A small patch of helix and loop poses an awkward chemical problem: a binder must cover exposed hydrophobic side chains while accommodating the acidic residues and backbone polar groups between them. Here the patch belongs to a DUF2247 family protein from Pseudomonas citronellolis, and the binder is a 122-residue nanobody. All structures are computed, and the effect of each substitution is inferred from a prediction of the interface, with nothing measured.

Target sequence: MVLDGGFCFSEAPWLGWGDIAYGLEHGFLSPVGVVEYAVEGLSAESPVEEYELACMTGDDASDVRECVGRLAASSAQDIEEAKKSWIFLIFLWVFNNKNKYRDPLGVLRSCMRILIIQSLLLL

Starting nanobody: QVQLQESGGGSVQPGGSLTLSCAASGYTDDIKLMGWFRQAPGKENEGVAAIIVKNNVPTYADSVKGRFTISRDNAKDTVYLRMNSLKPEDTAIYYCASSTGYDFKPETYDYWGQGTQVTVSS

Computed backbone of the complex, before any changes:
């Protein structure tokens, strides 16, 4: 399941680049979604890497991953907080888009299994 | 060799609107940002809005977000700044500028226009 980057930006303003990197790695955001997120957040205070990211397209998938990796490395990351943020975003997305899914609860169970299993493995 | 010429400045009452234009000539492939800066009397030059030349993605200073819109006509190499809901604090000389880098700071912009006055007073 892939969420829109604009949705992530608008509904979860606390996300850092480590959180975005997590969602990209686990398939909750596509490279296009990451570019959308960067575009929405672009400001006078944005570093060069965010401008570079905002210029990319979906055809630049490896470049997107590399750029996000550099942005994420410059900030502290808490994997458990990232999981909580993605749980929130996934629930909200499915509720807002339940008419687009044949089995919305099945989609939620699949996503939660991925997130929960990873938490247990990290213990 | 990029030359920038602003137009559209003037005087308006608070709450009014103006649209500034910046015509560019000598445009090169190494220009990455075009934008608007402003300087009020006794204040430092500050960024207002910029647009990424490659894909026309805009960015704004917090003080103007939601009120100002930057846009670019690719065919005419013209950048526009539509200013709505103008406040006395927006009174300044507005400069068009372009840069070969991705930075919203005046010292990183390579080419500048002569400026156009915007005055917001009752």
């Amino acid at each position: 399941m892939v969420l829109d980057g604009g949705f992530c930006f608008s509904e979860a303003p606390w996300l850092g680049w480590g959180d975005i990197a997590y969602g990209l790695e686990h398939g909750f955001l596509s490279p296009v979604g990451v570019v959308e997120y960067a575009v929405e957040g672009l400001s006078a205070e944005s570093p060069v890497e965010e401008y570079e990211l905002a210029c990319m397209t979906g055809d630049d998938a490896s470049d997107v991953r590399e750029c996000v990796g550099r942005l994420a490395a410059s900030s502290a990351q808490d994997i458990e907080e990232a999981k909580k943020s993605w749980i929130f975003l996934i629930f909200l997305w499915v509720f807002n888009n339940k008419n687009k899914y044949r089995d919305p609860l099945g989609v939620l169970r699949s996503c939660m299994r991925i997130l929960i299993i990873q938490s247990l493995l990290l213990l | 060799q990029v030359q920038l010429q602003e137009s559209g400045g003037g005087s308006v009452q608070p709450g009014g609107s103006l649209t500034l234009s910046c015509a560019a000539s000598g445009y090169t492939d190494d220009i990455k940002l075009m934008g608007w800066f402003r300087q009020a009397p006794g204040k430092e030059n500050e960024g207002v809005a910029a647009i990424i030349v490659k894909n026309n993605v805009p960015t704004y200073a917090d003080s103007v977000k939601g009120r100002f819109t930057i846009s670019r006509d690719n065919a005419k190499d013209t950048v526009y700044l539509r200013m709505n809901s103008l406040k006395p604090e927006d009174t300044a000389i507005y400069y068009c500028a372009s840069s070969t880098g991705y930075d919203f700071k005046p010292e990183t912009y390579d080419y500048w226009g002569q400026g156009t006055q915007v005055t917001v007073s009752s």

Numbering runs sequentially along each chain, without antibody conventions. On the target, V39, V48, Y51, E52, A54 and C55 lie in helices, and L42 through S46 form a loop. The nanobody initially meets them with L33 in CDR1, I52, N55, V57 and T59 in CDR2, and Y102 and F104 in CDR3. Each variant is built from and compared with the working design, the best so far.

Q: What does N55->R do in the nanobody's CDR2?

A: It comes out behind in the prediction. N55 hydrogen-bonds to the backbone of target A54, whereas the arginine variant has no reliable placement. Arginine can also donate hydrogen bonds, but it may be too long to take over this one.

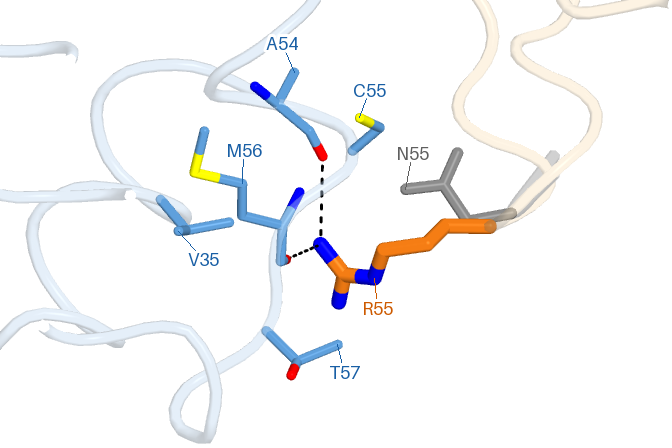
N55->R near target A54, C55 and M56, with the old side chain gray, the new one orange and target residues blue. Throughout, dashed lines are the polar contacts of just the one model drawn; only those that persist from model to model count as bonds in the text.

Q: How does the neighboring CDR2 substitution K54->T fare?

A: It is computed to be unfavorable. K54 only grazes target C55, yet with threonine the binding mode becomes uncertain. So faint a contact does not explain the loss, though a branched side chain might alter the loop's shape.

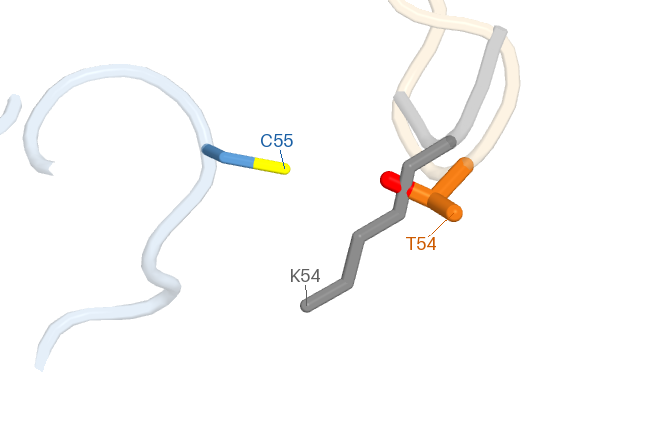
K54->T beside target C55.

Q: What happens with N55->W in CDR2?

A: This variant falls far behind in the prediction. Tryptophan replaces the small amide bonded to target A54 with a rigid double ring, and no trustworthy complex emerges. The ring probably cannot fit where the amide reaches the backbone.

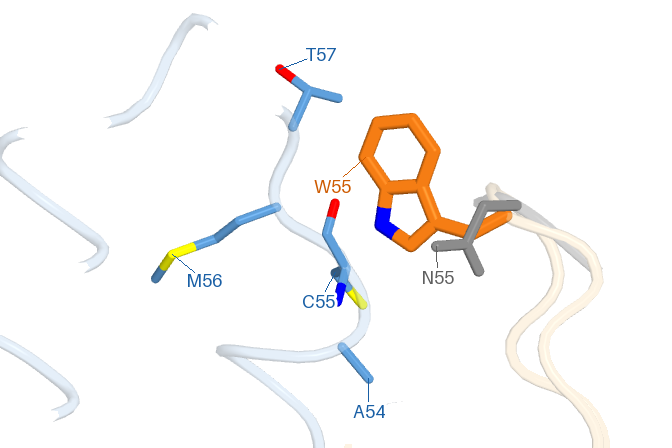
N55->W laid onto the earlier design's pose, near target A54, C55, M56 and T57.

Q: What follows from making Y102->L and F104->L together in CDR3?

A: The pair is computed to be unfavorable. L102 lies against target Y51, E52 and C55, as the tyrosine did, and L104 keeps the phenylalanine's contact with A44. Unchanged partners leave the decline unexplained, and neither substitution can be blamed alone.

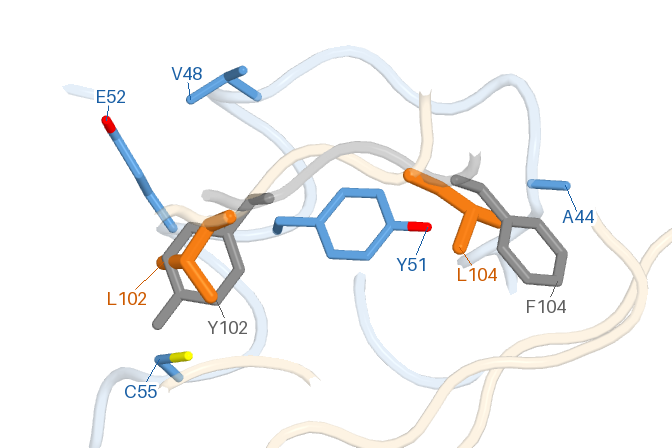
Y102->L and F104->L with target A44, V48, Y51, E52 and C55.

Q: What is the effect of L33->F in CDR1?

A: The prediction puts it far behind. L33 rests against target Y51, and with phenylalanine the nanobody finds no dependable position. Two aromatic rings can pack well, but this space may be shaped for the smaller, more flexible leucine.

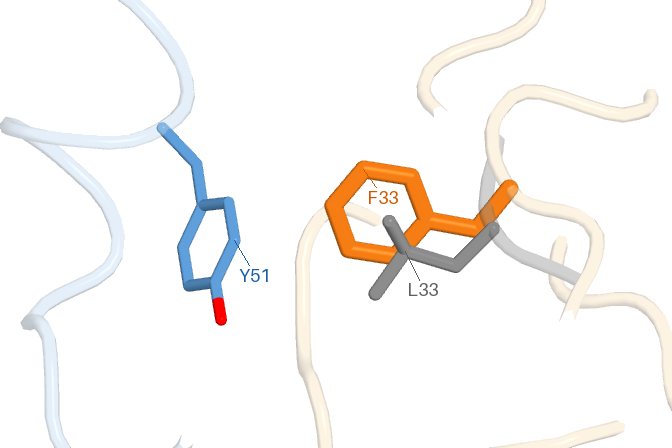
L33->F beside target Y51.

Q: How does T59->G in CDR2 turn out?

A: It comes out ahead in the prediction and becomes the working design. T59 hydrogen-bonds to the backbone of target L42 and S43 and packs against L42 and Y51, while glycine merely brushes the target loop. Elsewhere, however, nanobody D103 gains contact with target V48, and F104 with Y51. Removing threonine seems to let CDR3 settle more closely, which may outweigh the lost hydrogen bonds.

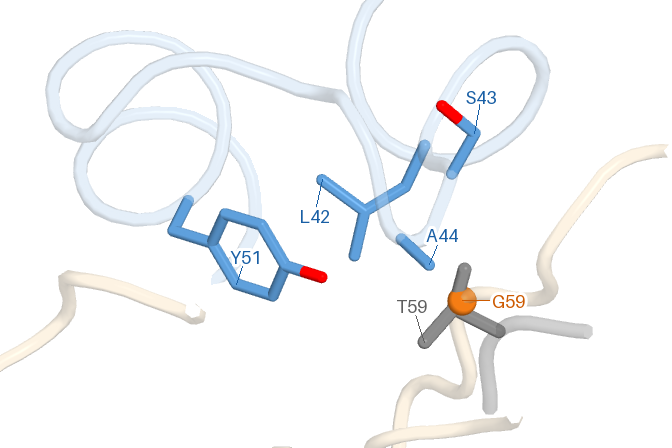
T59->G near target L42, S43, A44 and Y51.

Q: With G59 in place, what does Y102->L do alone in CDR3?

A: The substitution is computed to be favorable and is carried forward. Leucine keeps the tyrosine's partners, target Y51, E52 and C55, so the ring and hydroxyl appear dispensable, although the contacts do not explain the gain. The earlier double-leucine result could reflect either F104->L or the presence of T59.

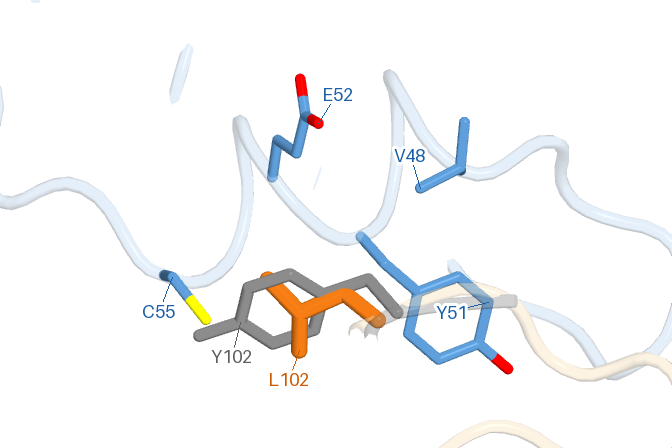
Y102->L with target V48, Y51, E52 and C55.

Q: What comes of combining I52->N and G59->F in CDR2?

A: Together they land far behind in the prediction, with no credible docking arrangement. I52 had covered target Y51, A54 and C55, and G59 had lightly touched L42, S43, A44 and Y51. Asparagine puts a polar group on a hydrophobic surface, and phenylalanine adds bulk beside the target loop. Either could be responsible.

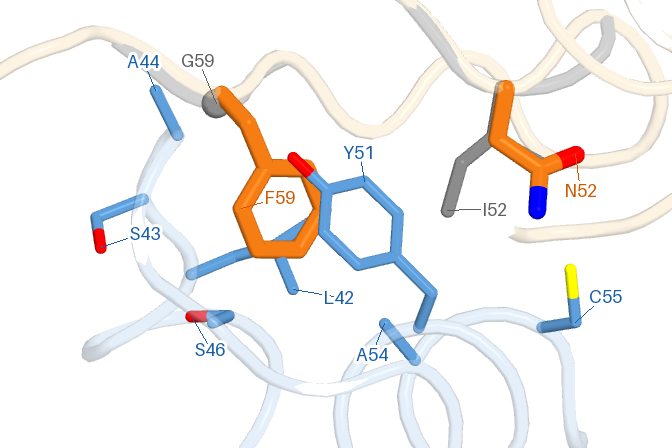
I52->N and G59->F laid onto the earlier design's pose, near target L42, S43, A44, Y51, A54 and C55.

Q: What does L102->P do in CDR3?

A: It is computed to be strongly unfavorable. Leucine's packing on target Y51, E52 and C55 gives way to no lasting contact, and the nanobody shifts. Its I52 leaves target A54, K54 loses a hydrogen bond to the backbone of C55, and framework Y60 loses a backbone-to-backbone bond with A44. Proline's constrained backbone may reshape CDR3 and displace the rest.

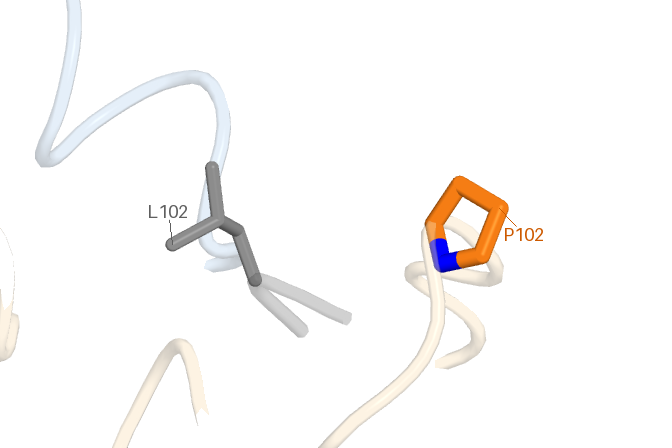
L102->P with the old and new binders superimposed and no target residue drawn.

Q: How does G59->P in CDR2 compare?

A: It comes out about level in the prediction, so glycine stays. Proline packs against target L42, S43 and Y51, which glycine only skims, but nanobody I52 loses contact with A54. These effects may cancel. Since proline fits, threonine's drawback was probably its shape or polarity more than size alone.

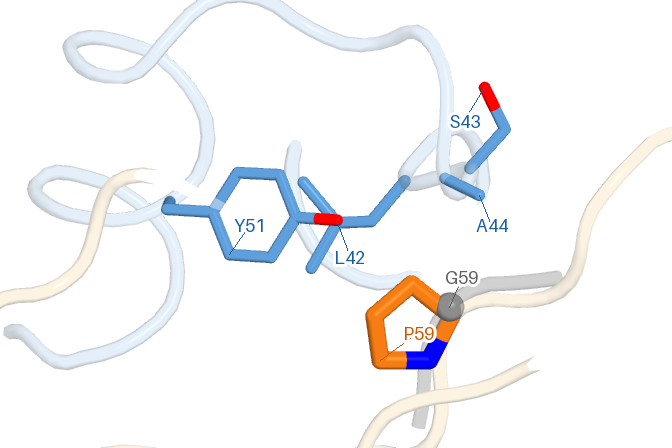
G59->P near target L42, S43, A44 and Y51.

Q: What results from N55->Y in CDR2?

A: The variant trails far behind in the prediction. With the asparagine that bonds to target A54 replaced, the complex cannot be modelled with confidence. Arginine, tryptophan and tyrosine all carry hydrogen-bond donors, so this position likely needs a donor on a short side chain.

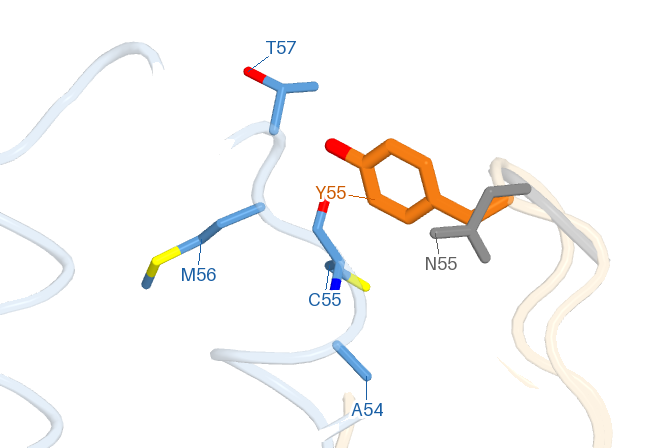
N55->Y laid onto the earlier design's pose, near target A54, C55, M56 and T57.

Q: What happens when CDR3 takes both L102->V and F104->V?

A: This pair comes out ahead in the prediction, and both valines enter the working design. V102 retains target Y51 and E52 but gives up C55. Position 104 keeps Y51 and trades A44 for E45. Nanobody D62 also no longer sits close to target E45, which may relieve repulsion between negative charges. This variant alone cannot apportion the credit.

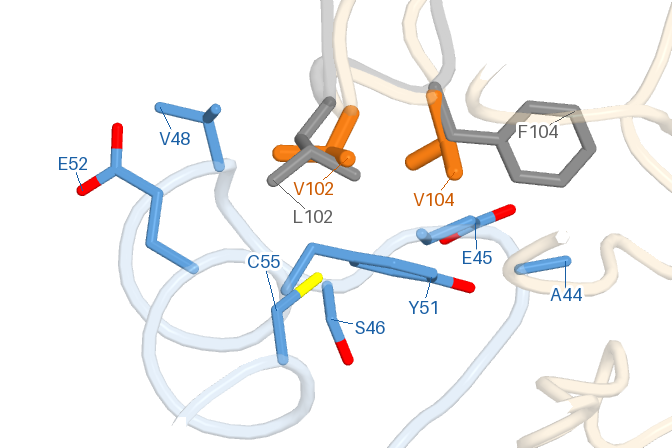
L102->V and F104->V with target A44, E45, V48, Y51, E52 and C55.

Q: What does the CDR3 reversion V104->F do?

A: It is computed to be highly unfavorable. Valine sits against target E45 and Y51, whereas the phenylalanine variant has no settled placement. Earlier designs accommodate F104 alongside tyrosine or leucine at 102, so the ring's cost apparently depends on its neighbors.

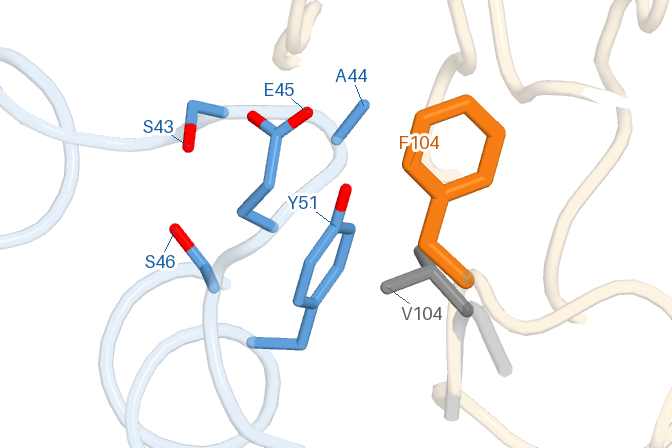
V104->F near target A44, E45, S46 and Y51.

Q: And the CDR3 reversion V102->L?

A: The prediction is essentially unchanged, and valine stays. Leucine keeps target Y51 and E52 and regains C55, with no evident benefit. Because the two residues perform alike here, the gain from the valine pair probably comes mainly from F104->V.

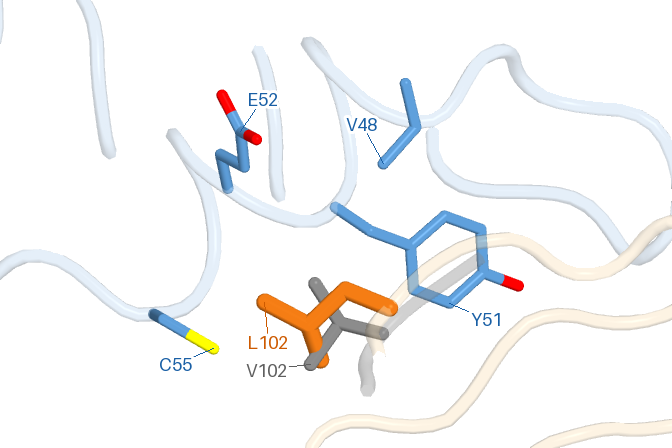
V102->L with target V48, Y51, E52 and C55.

Q: What about P58->A in CDR2 together with V102->L in CDR3?

A: The combination is computed to be roughly neutral, and neither substitution is kept. Alanine, like proline, makes only glancing contact with target L42, and leucine again adds C55 to Y51 and E52. As V102->L alone changes little, proline at 58 seems unnecessary.

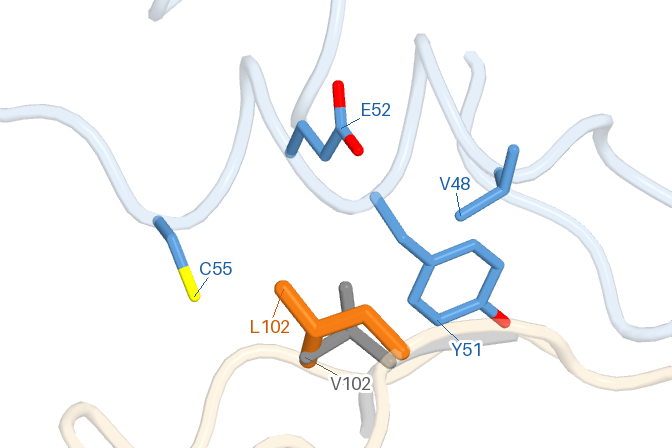
V102->L with target V48, Y51, E52 and C55.

Q: How does L33->A in CDR1 fare?

A: It comes out far behind in the prediction. Alanine lacks most of the side chain that leucine lays against target Y51, and the nanobody's placement becomes unreliable. With phenylalanine also unfavorable, this position appears to need a close match in size.

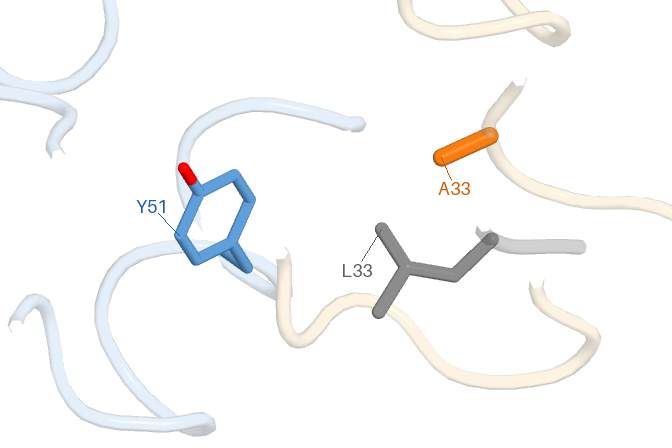
L33->A beside target Y51.

The best design overall carries T59->G, Y102->V and F104->V. It comes out far ahead of the start in the prediction, with a confidently modelled interface.

Final nanobody: QVQLQESGGGSVQPGGSLTLSCAASGYTDDIKLMGWFRQAPGKENEGVAAIIVKNNVPGYADSVKGRFTISRDNAKDTVYLRMNSLKPEDTAIYYCASSTGVDVKPETYDYWGQGTQVTVSS

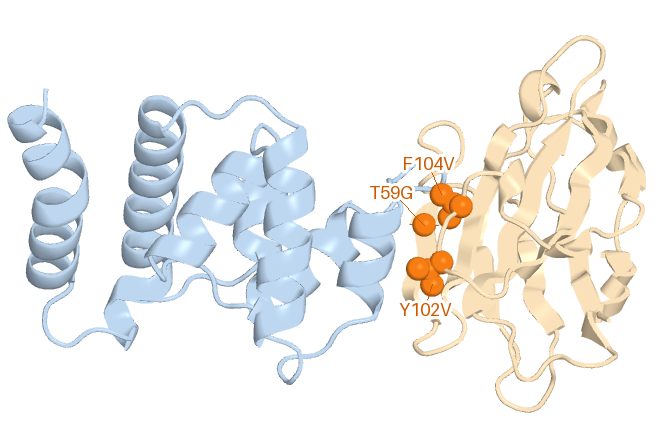
The final complex, with the target pale blue, the nanobody pale orange and side chains that differ from the start as orange spheres.

For this target, the predictions favor surrounding Y51 with modest aliphatic side chains, supplied by nanobody L33, A50, I52, V102 and V104. Leucine suits position 33, valine or leucine suits 102, and valine is preferred at 104. Around this core, nanobody V57 covers target V39 and D103 meets V48. The modelled hydrogen bonds go to target backbone: from N55 to A54, from K54 to C55, and from Y60's own backbone to A44. N55 and K54 are worth keeping, and glycine or proline is favored over threonine at 59.

The predictions argue against long or aromatic side chains at 55, phenylalanine or alanine at 33, proline at 102, phenylalanine at 104 alongside V102, and asparagine at 52 combined with phenylalanine at 59. More tentatively, they favor keeping negative charge away from target E45.